A site made of loops asks a binder to handle several kinds of chemistry at once, because exposed hydrophobic side chains lie among charged ones and backbone groups open to hydrogen bonding. Our target, a formyl transferase N-terminal domain-containing protein from Pseudomonadota, presents such a site to a two-helix minibinder of 65 residues. Every complex here is a computed model, and every outcome is a prediction rather than a measurement.

Target sequence: MKGNIMKRVNVLVDNESWILPYAEILVRDLKERKIDALLCRSAASLSEGWITFLLGCTKLISEKDLKKSQHNLVVHESALPKGKGFAPVAWQILEGAHEIPVSLIEALPNKADAGNIWLQDSIYLKGTELCSEWRRLQGECSICLCLKAVDDYQNIKPVKQQGEETFYPRRTPIDSELNVHDSLSSQFNLLRVVDNQHYPAFFYHDGKKYVLKIEQADIEDD

Starting binder: MSEKQLQQYMEYIRQLFEQYMEAIIADFQEKSAKDPSEEVRQEFKDRVAEYKKIYKQFVKNAEED

Predicted structure:
């Protein structure tokens, strides 16, 4: 009787996301714990069960699909209720933050970023991490929170968000424009949040658009 | 919730549902390029109808808070 001994955990990544390799690691780590884990690429693939983890999801998920699991948990990278909305790590880097709180919260039907907090942790930034580096820290922290939710499930006491809400707007490719009259140093945090492949930094010179891609040099390359 | 905070949340929900509609349109464009059937077109119409229903519920919940 598989359903009475082993509970289904869904890990949902509904888009072509940088987080997908981390979701695959999470599924592997759950299986090593003898948990019946499934990587789902759409809400239609969700199986009825215990927990759905929503990682980097960008598509509308119905109440019907959320009800397939006893718990639906999403990772949001802010000290909720501050920093609701879009791209919270990018906005906090732009604000100069060195500590980014990471919250595991309930996903509610018909409300956004409003669920009770199950767990919190933080990632710590030196101020020099480019996008691939802080995404790695974000992905690792997200996996850790999801595994802790499973490992410590019996002891978790979800808490209601309290305090003033603040909201981060959606970022668009226009947000990656460099100001050619400012130094690279004053704009370094913008260079940290751009994605060289999908939304690189850019600027205009004599009406022509130029893409600027940033990489950290190896020490031996000076 | 203050009037300013409600306006900020409503702007967030508006942006969130723009993202959802973009995904619905992109999925339809990809599927219809491979299968221009009425079945694919009807699926798109059904997803738009569901989108509108859920958007209304988000707005209602925000206003009741």
């Amino acid at each position: 009787m598989k359903g009475n001994i082993m509970k289904r955990v869904n890990v949902l990544v509904d888009n072509e996301s940088w987080i997908l390799p981390y979701a695959e690691i999470l599924v592997r780590d759950l299986k090593e714990r003898k948990i019946d884990a499934l990587l789902c690429r759409s809400a239609a693939s969700l199986s009825e069960g215990w927990i759905t983890f929503l990682l980097g999801c960008t598509k509308l998920i119905s109440e019907k699909d959320l009800k397939k699991s006893q718990h639906n948990l999403v990772v949001h990278e802010s000290a909720l209720p501050k920093g609701k909305g879009f791209a919270p790590v990018a906005w906090q880097i732009l604000e100069g933050a060195h500590e980014i709180p990471v919250s595991l919260i309930e996903a509610l039907p018909n409300k956004a970023d409003a669920g009770n907090i199950w767990l919190q942790d933080s990632i710590y930034l030196k101020g020099t991490e480019l996008c691939s580096e802080w995404r790695r820290l974000q992905g690792e922290c997200s996996i850790c929170l999801c595994l802790k939710a499973v490992d410590d499930y019996q002891n978790i006491k979800p808490v209601k968000q309290q305090g003033e809400e603040t909201f981060y707007p959606r970022r668009t490719p226009i947000d990656s424009e460099l100001n050619v009259h400012d130094s690279l140093s004053s704009q370094f945090n913008l260079l940290r949040v751009v994605d060289n492949q999908h939304y690189p930094a850019f600027f205009y010179h004599d009406g022509k658009k130029y893409v600027l891609k940033i990489e950290q040099a190896d020490i031996e390359d000076d | 919730m203050s009037e300013k905070q409600l306006q900020q949340y409503m702007e967030y929900i508006r942006q969130l549902f723009e993202q959802y509609m973009e995904a619905i349109i992109a999925d339809f464009q990809e599927k219809s390029a491979k299968d221009p059937s009425e079945e694919v077109r009807q699926e798109f119409k059904d997803r738009v109808a569901e989108y509108k229903k859920i958007y209304k519920q988000f707005v209602k919940n925000a206003e009741e808070d």

Each design makes one binder mutation in the parent sequence, meaning the best design so far, and is compared with it.

## Y9L

On helix 1, binder Y9 hydrogen-bonds to the target's A112 backbone and rests against its F167. What happens with Y9L?

The design ranks far lower, and no reliable pose emerges. Leucine is hydrophobic too, so the position probably needs tyrosine's ring, reach or hydroxyl.

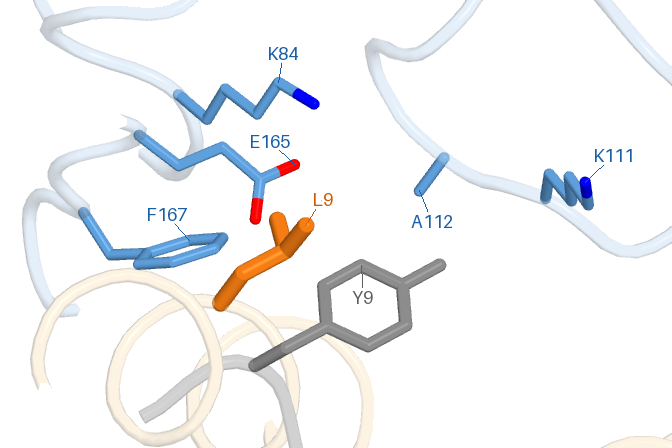
Y9L is overlaid on the parent's pose near target A112 and F167, with the old side chain gray, the new one orange and target residues blue. Here and below, any dashes link polar atoms that lie close in one sampled model; the description keeps to bonds found in a majority of the models.

## Q15M

Binder Q15 lies against target F86 and P169 and hydrogen-bonds to the R170 backbone. How does Q15M, similar in size, compare?

It is predicted to bind far worse, leaving the binder's placement uncertain. Methionine has no amide, so losing the backbone hydrogen bond is a plausible cause.

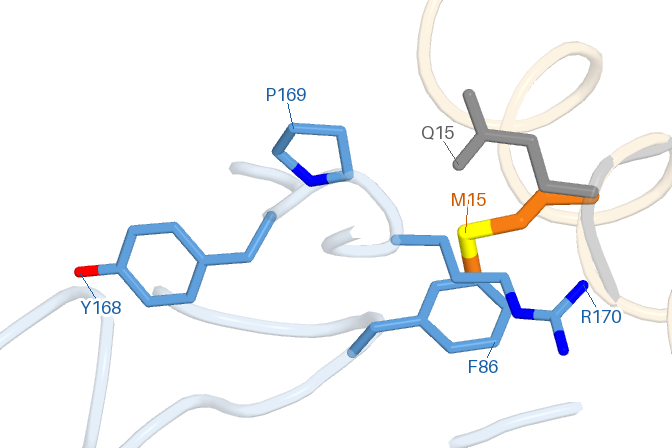
Q15M is overlaid on the parent's pose beside target F86, P169 and R170.

## F17Y

Binder F17 touches target L60. What does the extra hydroxyl of F17Y do?

The predicted effect is strongly negative. There is no dependable pose to inspect, but the hydroxyl may crowd its neighbors or be buried without a partner.

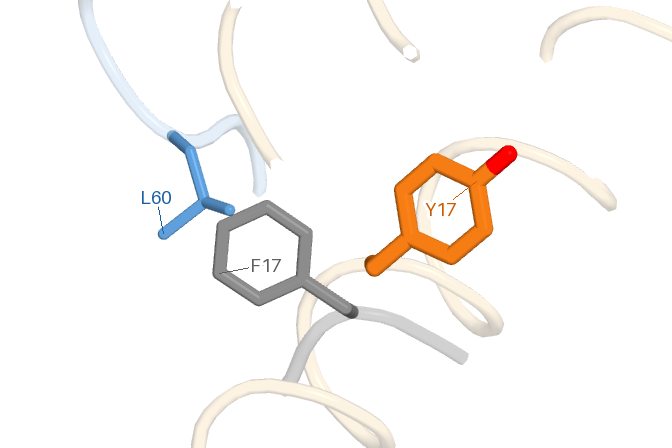
F17Y is shown with target L60.

## Y9S

Return to binder Y9, which meets target A112 and F167. What if Y9S keeps a hydroxyl but drops the ring?

This ranks far lower, without a trustworthy pose. Since neither leucine nor serine substitutes, tyrosine likely matters for both its aromatic surface and where it holds its hydroxyl.

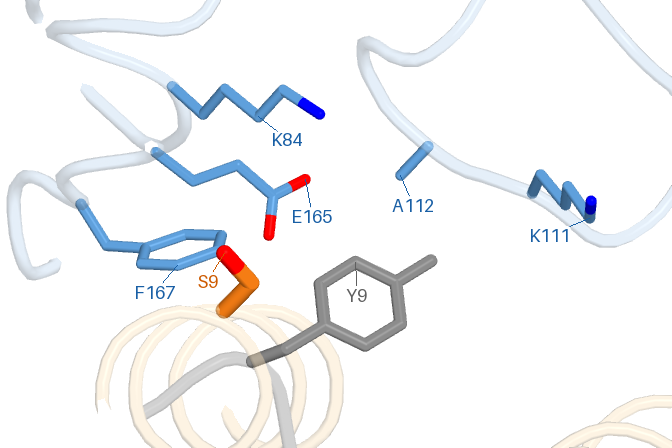
Y9S is overlaid on the parent's pose near target A112 and F167.

## L16Y

Binder L16 sits against target F86. How would you expect L16Y to fare beside that ring?

It is predicted to destabilize the complex greatly, and the binder has no well-defined placement. Tyrosine may be too bulky or too polar for this spot.

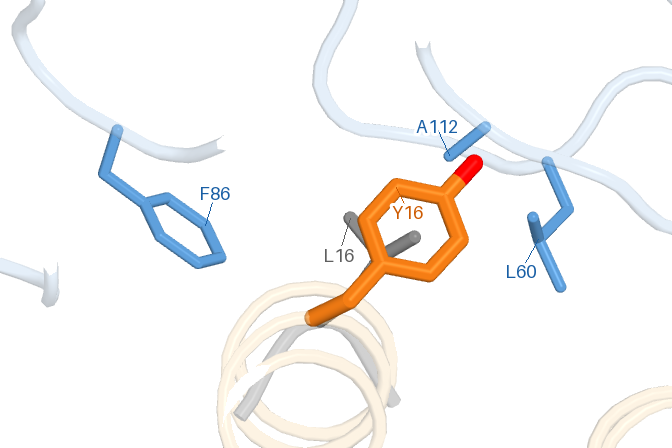
L16Y appears among target L60, F86 and A112.

## Y20S

Still on helix 1, binder Y20 covers target T58, K59 and L60. What follows when Y20S shrinks it?

The design ranks higher and becomes the parent sequence. S20 hydrogen-bonds to the target's L60 backbone, as does binder Y51, which also meets target K59. Binder N61 gains packing against target N110. A small polar side chain apparently gives better access to the loop's backbone.

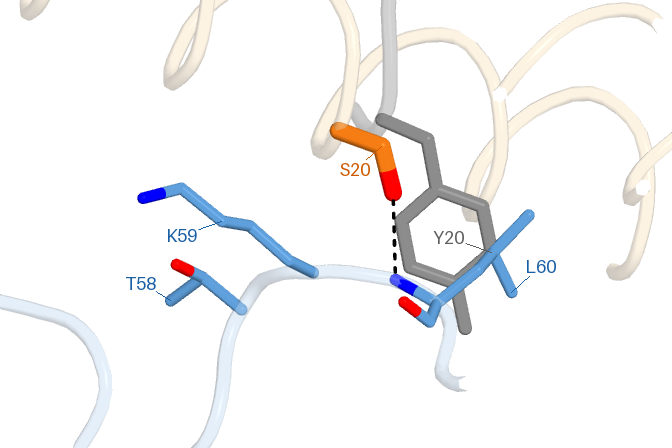
Y20S is shown beside target T58, K59 and L60.

## R47E

On helix 2, binder R47 has no lasting contact with the target. Does reversing its charge with R47E matter?

The predicted effect is positive, and the mutation is carried forward. E47 forms a salt bridge with target K59, which binder S20 and I24 now touch too. Binder Q15 loses its bond to target R170, and F17 its contact with target L60. Either adding an acid or removing an arginine near that lysine could be responsible.

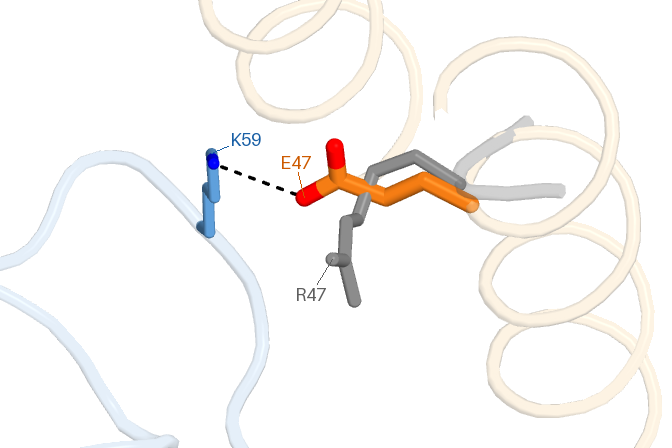
R47E is drawn with target K59.

## E47K

Binder E47 now pairs with target K59. What if E47K makes the position positive again?

The ranking barely moves, so the parent sequence stays. The salt bridge disappears, and binder E50 comes near the like-charged target D65. The earlier gain may therefore owe more to removing arginine specifically than to pairing charges.

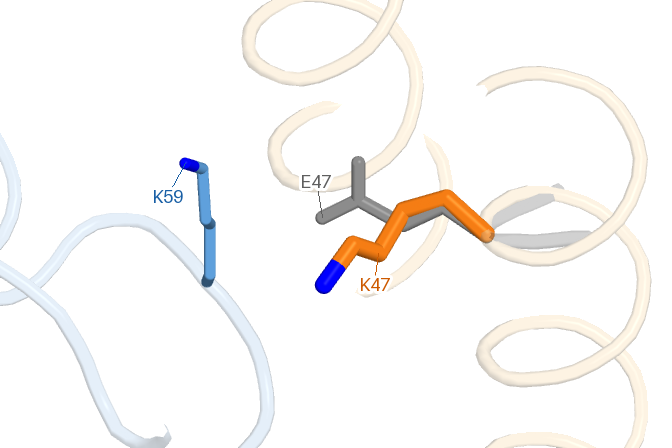
E47K is drawn with target K59.

## F58N

Binder F58, on helix 2, lies against target L60, N110 and K111. How does F58N, an amide for a ring, compare?

It is predicted to bind worse. N58 hydrogen-bonds to the target's N110 backbone, but helix 1 contacts shift. Binder Q5 gains target E164, and Y12 trades target F86 for K84 and a bond to the A112 backbone. Binder Y9 loses its own bond there, and Q8 leaves target F167. The ring probably helps seat the whole binder.

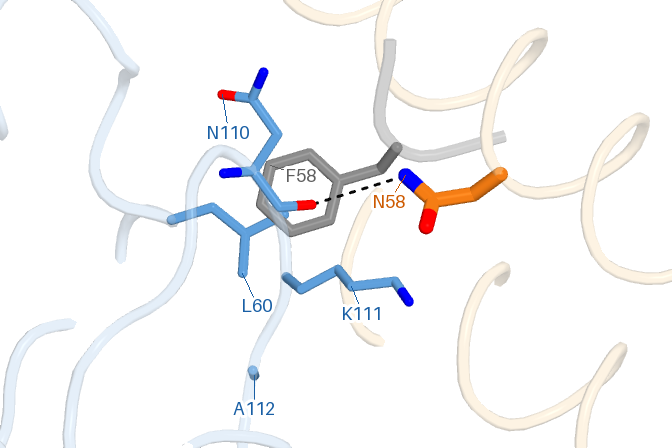
F58N appears with target L60, N110, K111 and A112.

## Y51N

Binder Y51, also on helix 2, touches target K59 and L60 and bonds to the L60 backbone. What does Y51N do?

It is predicted to stabilize the complex and joins the parent sequence. N51 only grazes L60, but binder F17 and S20 now pack there, and F58 reaches target A112. Binder L16 leaves target L60, Q19 loses its bond to target T58, and N61 its packing on target N110. Less bulk may let the helices settle better, though these mixed changes give no clear explanation.

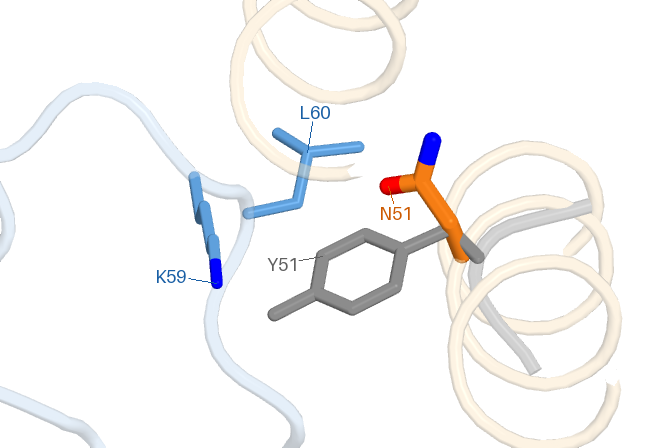
Y51N is shown beside target K59 and L60.

## Q19N

On helix 1, binder Q19 contacts target T58 and R170. What comes of shortening it with Q19N?

The predicted effect is neutral, and Q19 stays. N19 gives up T58 but still touches R170 and hydrogen-bonds to it, perhaps an even exchange.

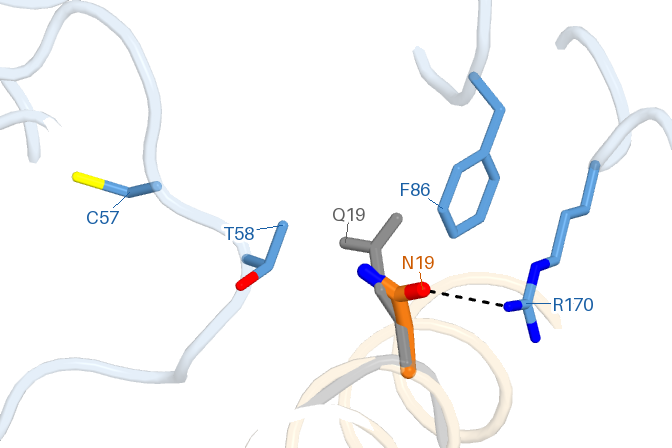
Q19N appears among target C57, T58, F86 and R170.

## Q5G

Early in helix 1, binder Q5 brushes target E164, E165 and F167. What if Q5G removes the side chain?

The design ranks about level and is not kept. G5 only skims F167, and the original contacts were probably too light to matter.

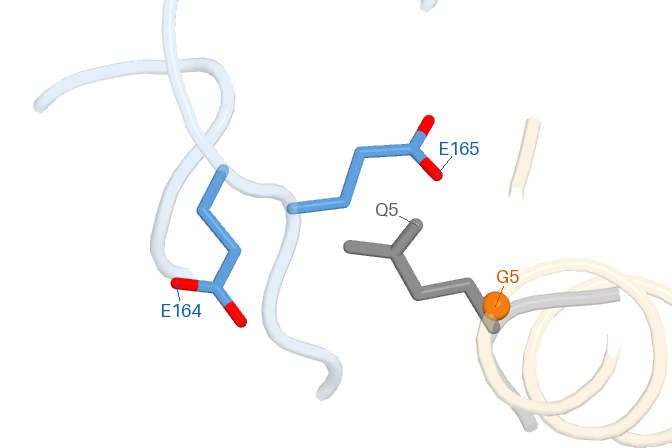
Q5G is shown near target E164 and E165.

## N61S

Late in helix 2, binder N61 now lightly touches target N110 and K111. Where does N61S land?

It is predicted to bind about as well, so N61 remains. S61 nestles against N110, but this peripheral contact seems to add little.

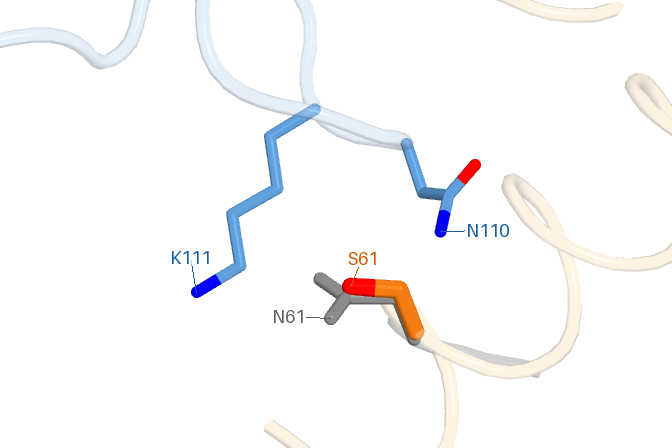
N61S is drawn with target N110 and K111.

## E22A

Binder E22, on helix 1, forms a salt bridge with target R170. What happens when E22A removes the charge?

Predicted stability is essentially unchanged, and the parent sequence stands. A22 makes no sustained contact, while binder I54 and N61 pack against target I61 and N110, respectively. These may compensate, or the bridge may be worth little in competition with water.

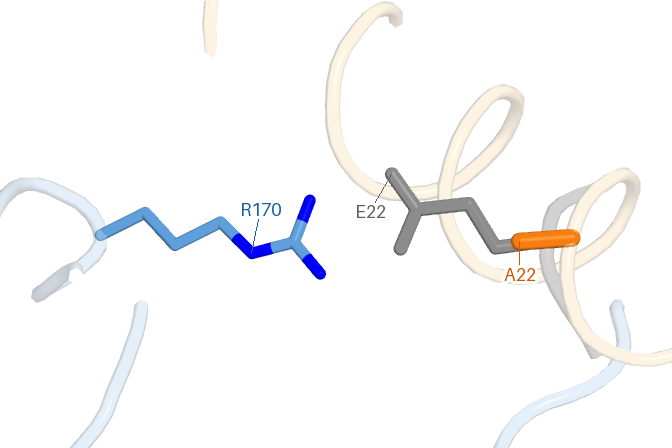
E22A is shown with target R170.

## E47G

Consider again binder E47 and its partner, target K59. What would you predict for E47G?

The design ranks alongside the parent sequence, which is retained. G47 has no persistent target contact. With glutamate, lysine and glycine comparable, the salt bridge looks dispensable, although the contacts do not explain why arginine fares worse.

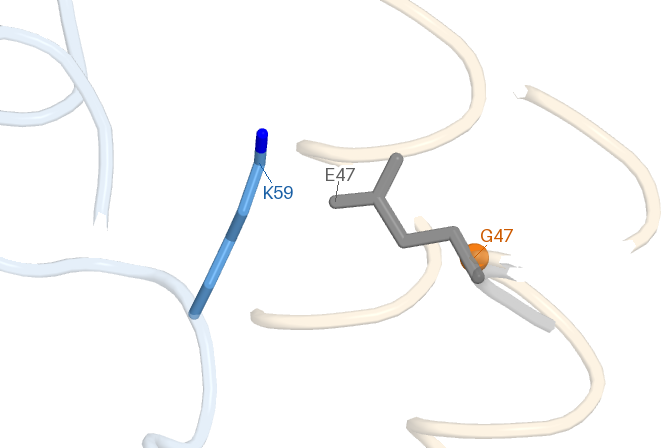
E47G is drawn with target K59.

## Y12S

On helix 1, binder Y12 touches target G85, F86, A112, D113 and F167 and hydrogen-bonds to D113. How does Y12S fare?

The predicted effect is negligible, and Y12 is kept. Of those partners S12 retains only F167, while binder I54 gains target I61. The contacts do not explain this tolerance.

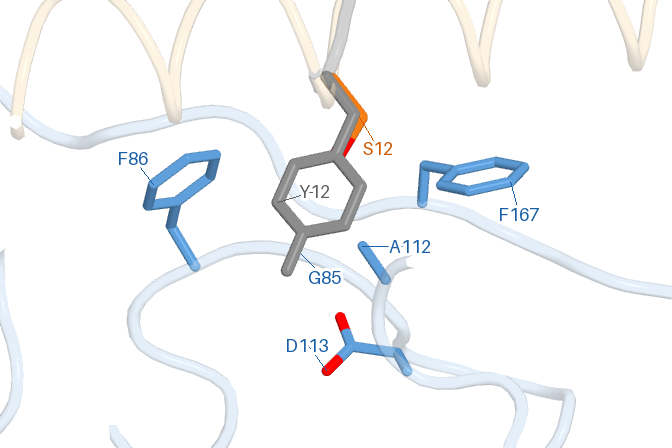
Y12S appears among target G85, F86, A112, D113 and F167.

## Y12M

And what if Y12M puts a flexible, nonpolar chain where that ring meets target F86, D113 and their neighbors?

It ranks about the same, leaving the parent sequence in place. M12 touches target K84, G85, A112 and F167. Both substitutions suggest that the ring and its bond to D113 are optional.

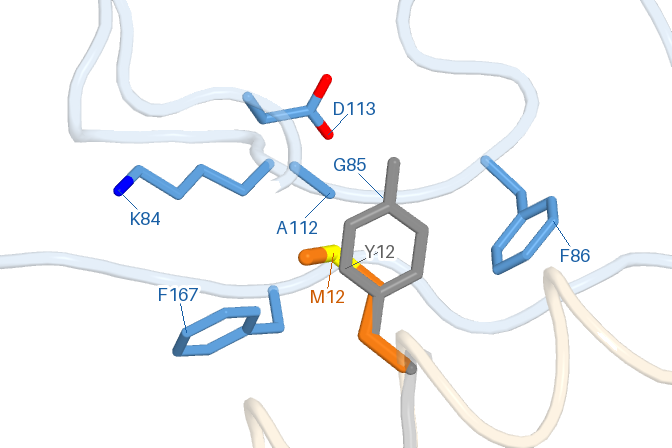
Y12M appears among target K84, G85, F86, A112, D113 and F167.

## What the target favors

The best design carries Y20S/R47E/Y51N and ranks far higher than the start, with a confidently modeled interface.

Final binder: MSEKQLQQYMEYIRQLFEQSMEAIIADFQEKSAKDPSEEVRQEFKDEVAENKKIYKQFVKNAEED

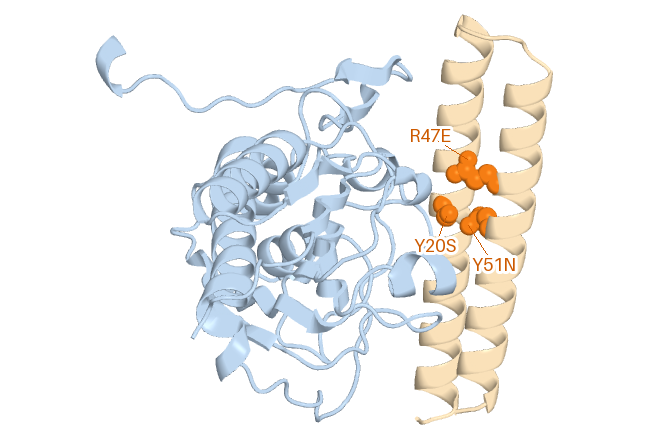
The final complex shows the target in pale blue and the binder in pale orange, with the Y20S/R47E/Y51N side chains as orange spheres.

On helix 1, the predictions favor tyrosine at binder position 9 to reach target A112 and F167, glutamine at 15 and leucine at 16 against target F86, and phenylalanine at 17 against target L60. On helix 2, they favor phenylalanine at 58, spanning target L60 and the N110 loop. Around target K59 and L60, they prefer smaller polar side chains to tyrosine: serine at binder position 20, which bonds to the backbone, and asparagine at 51.

Binder positions 5, 12, 19, 22 and 61 tolerate the single mutations tried, and the salt bridges from 22 and 47 each appear optional. The predictions argue against arginine at 47, tyrosine at 16 or 17, methionine at 15, and giving up the aromatic rings at 9 and 58.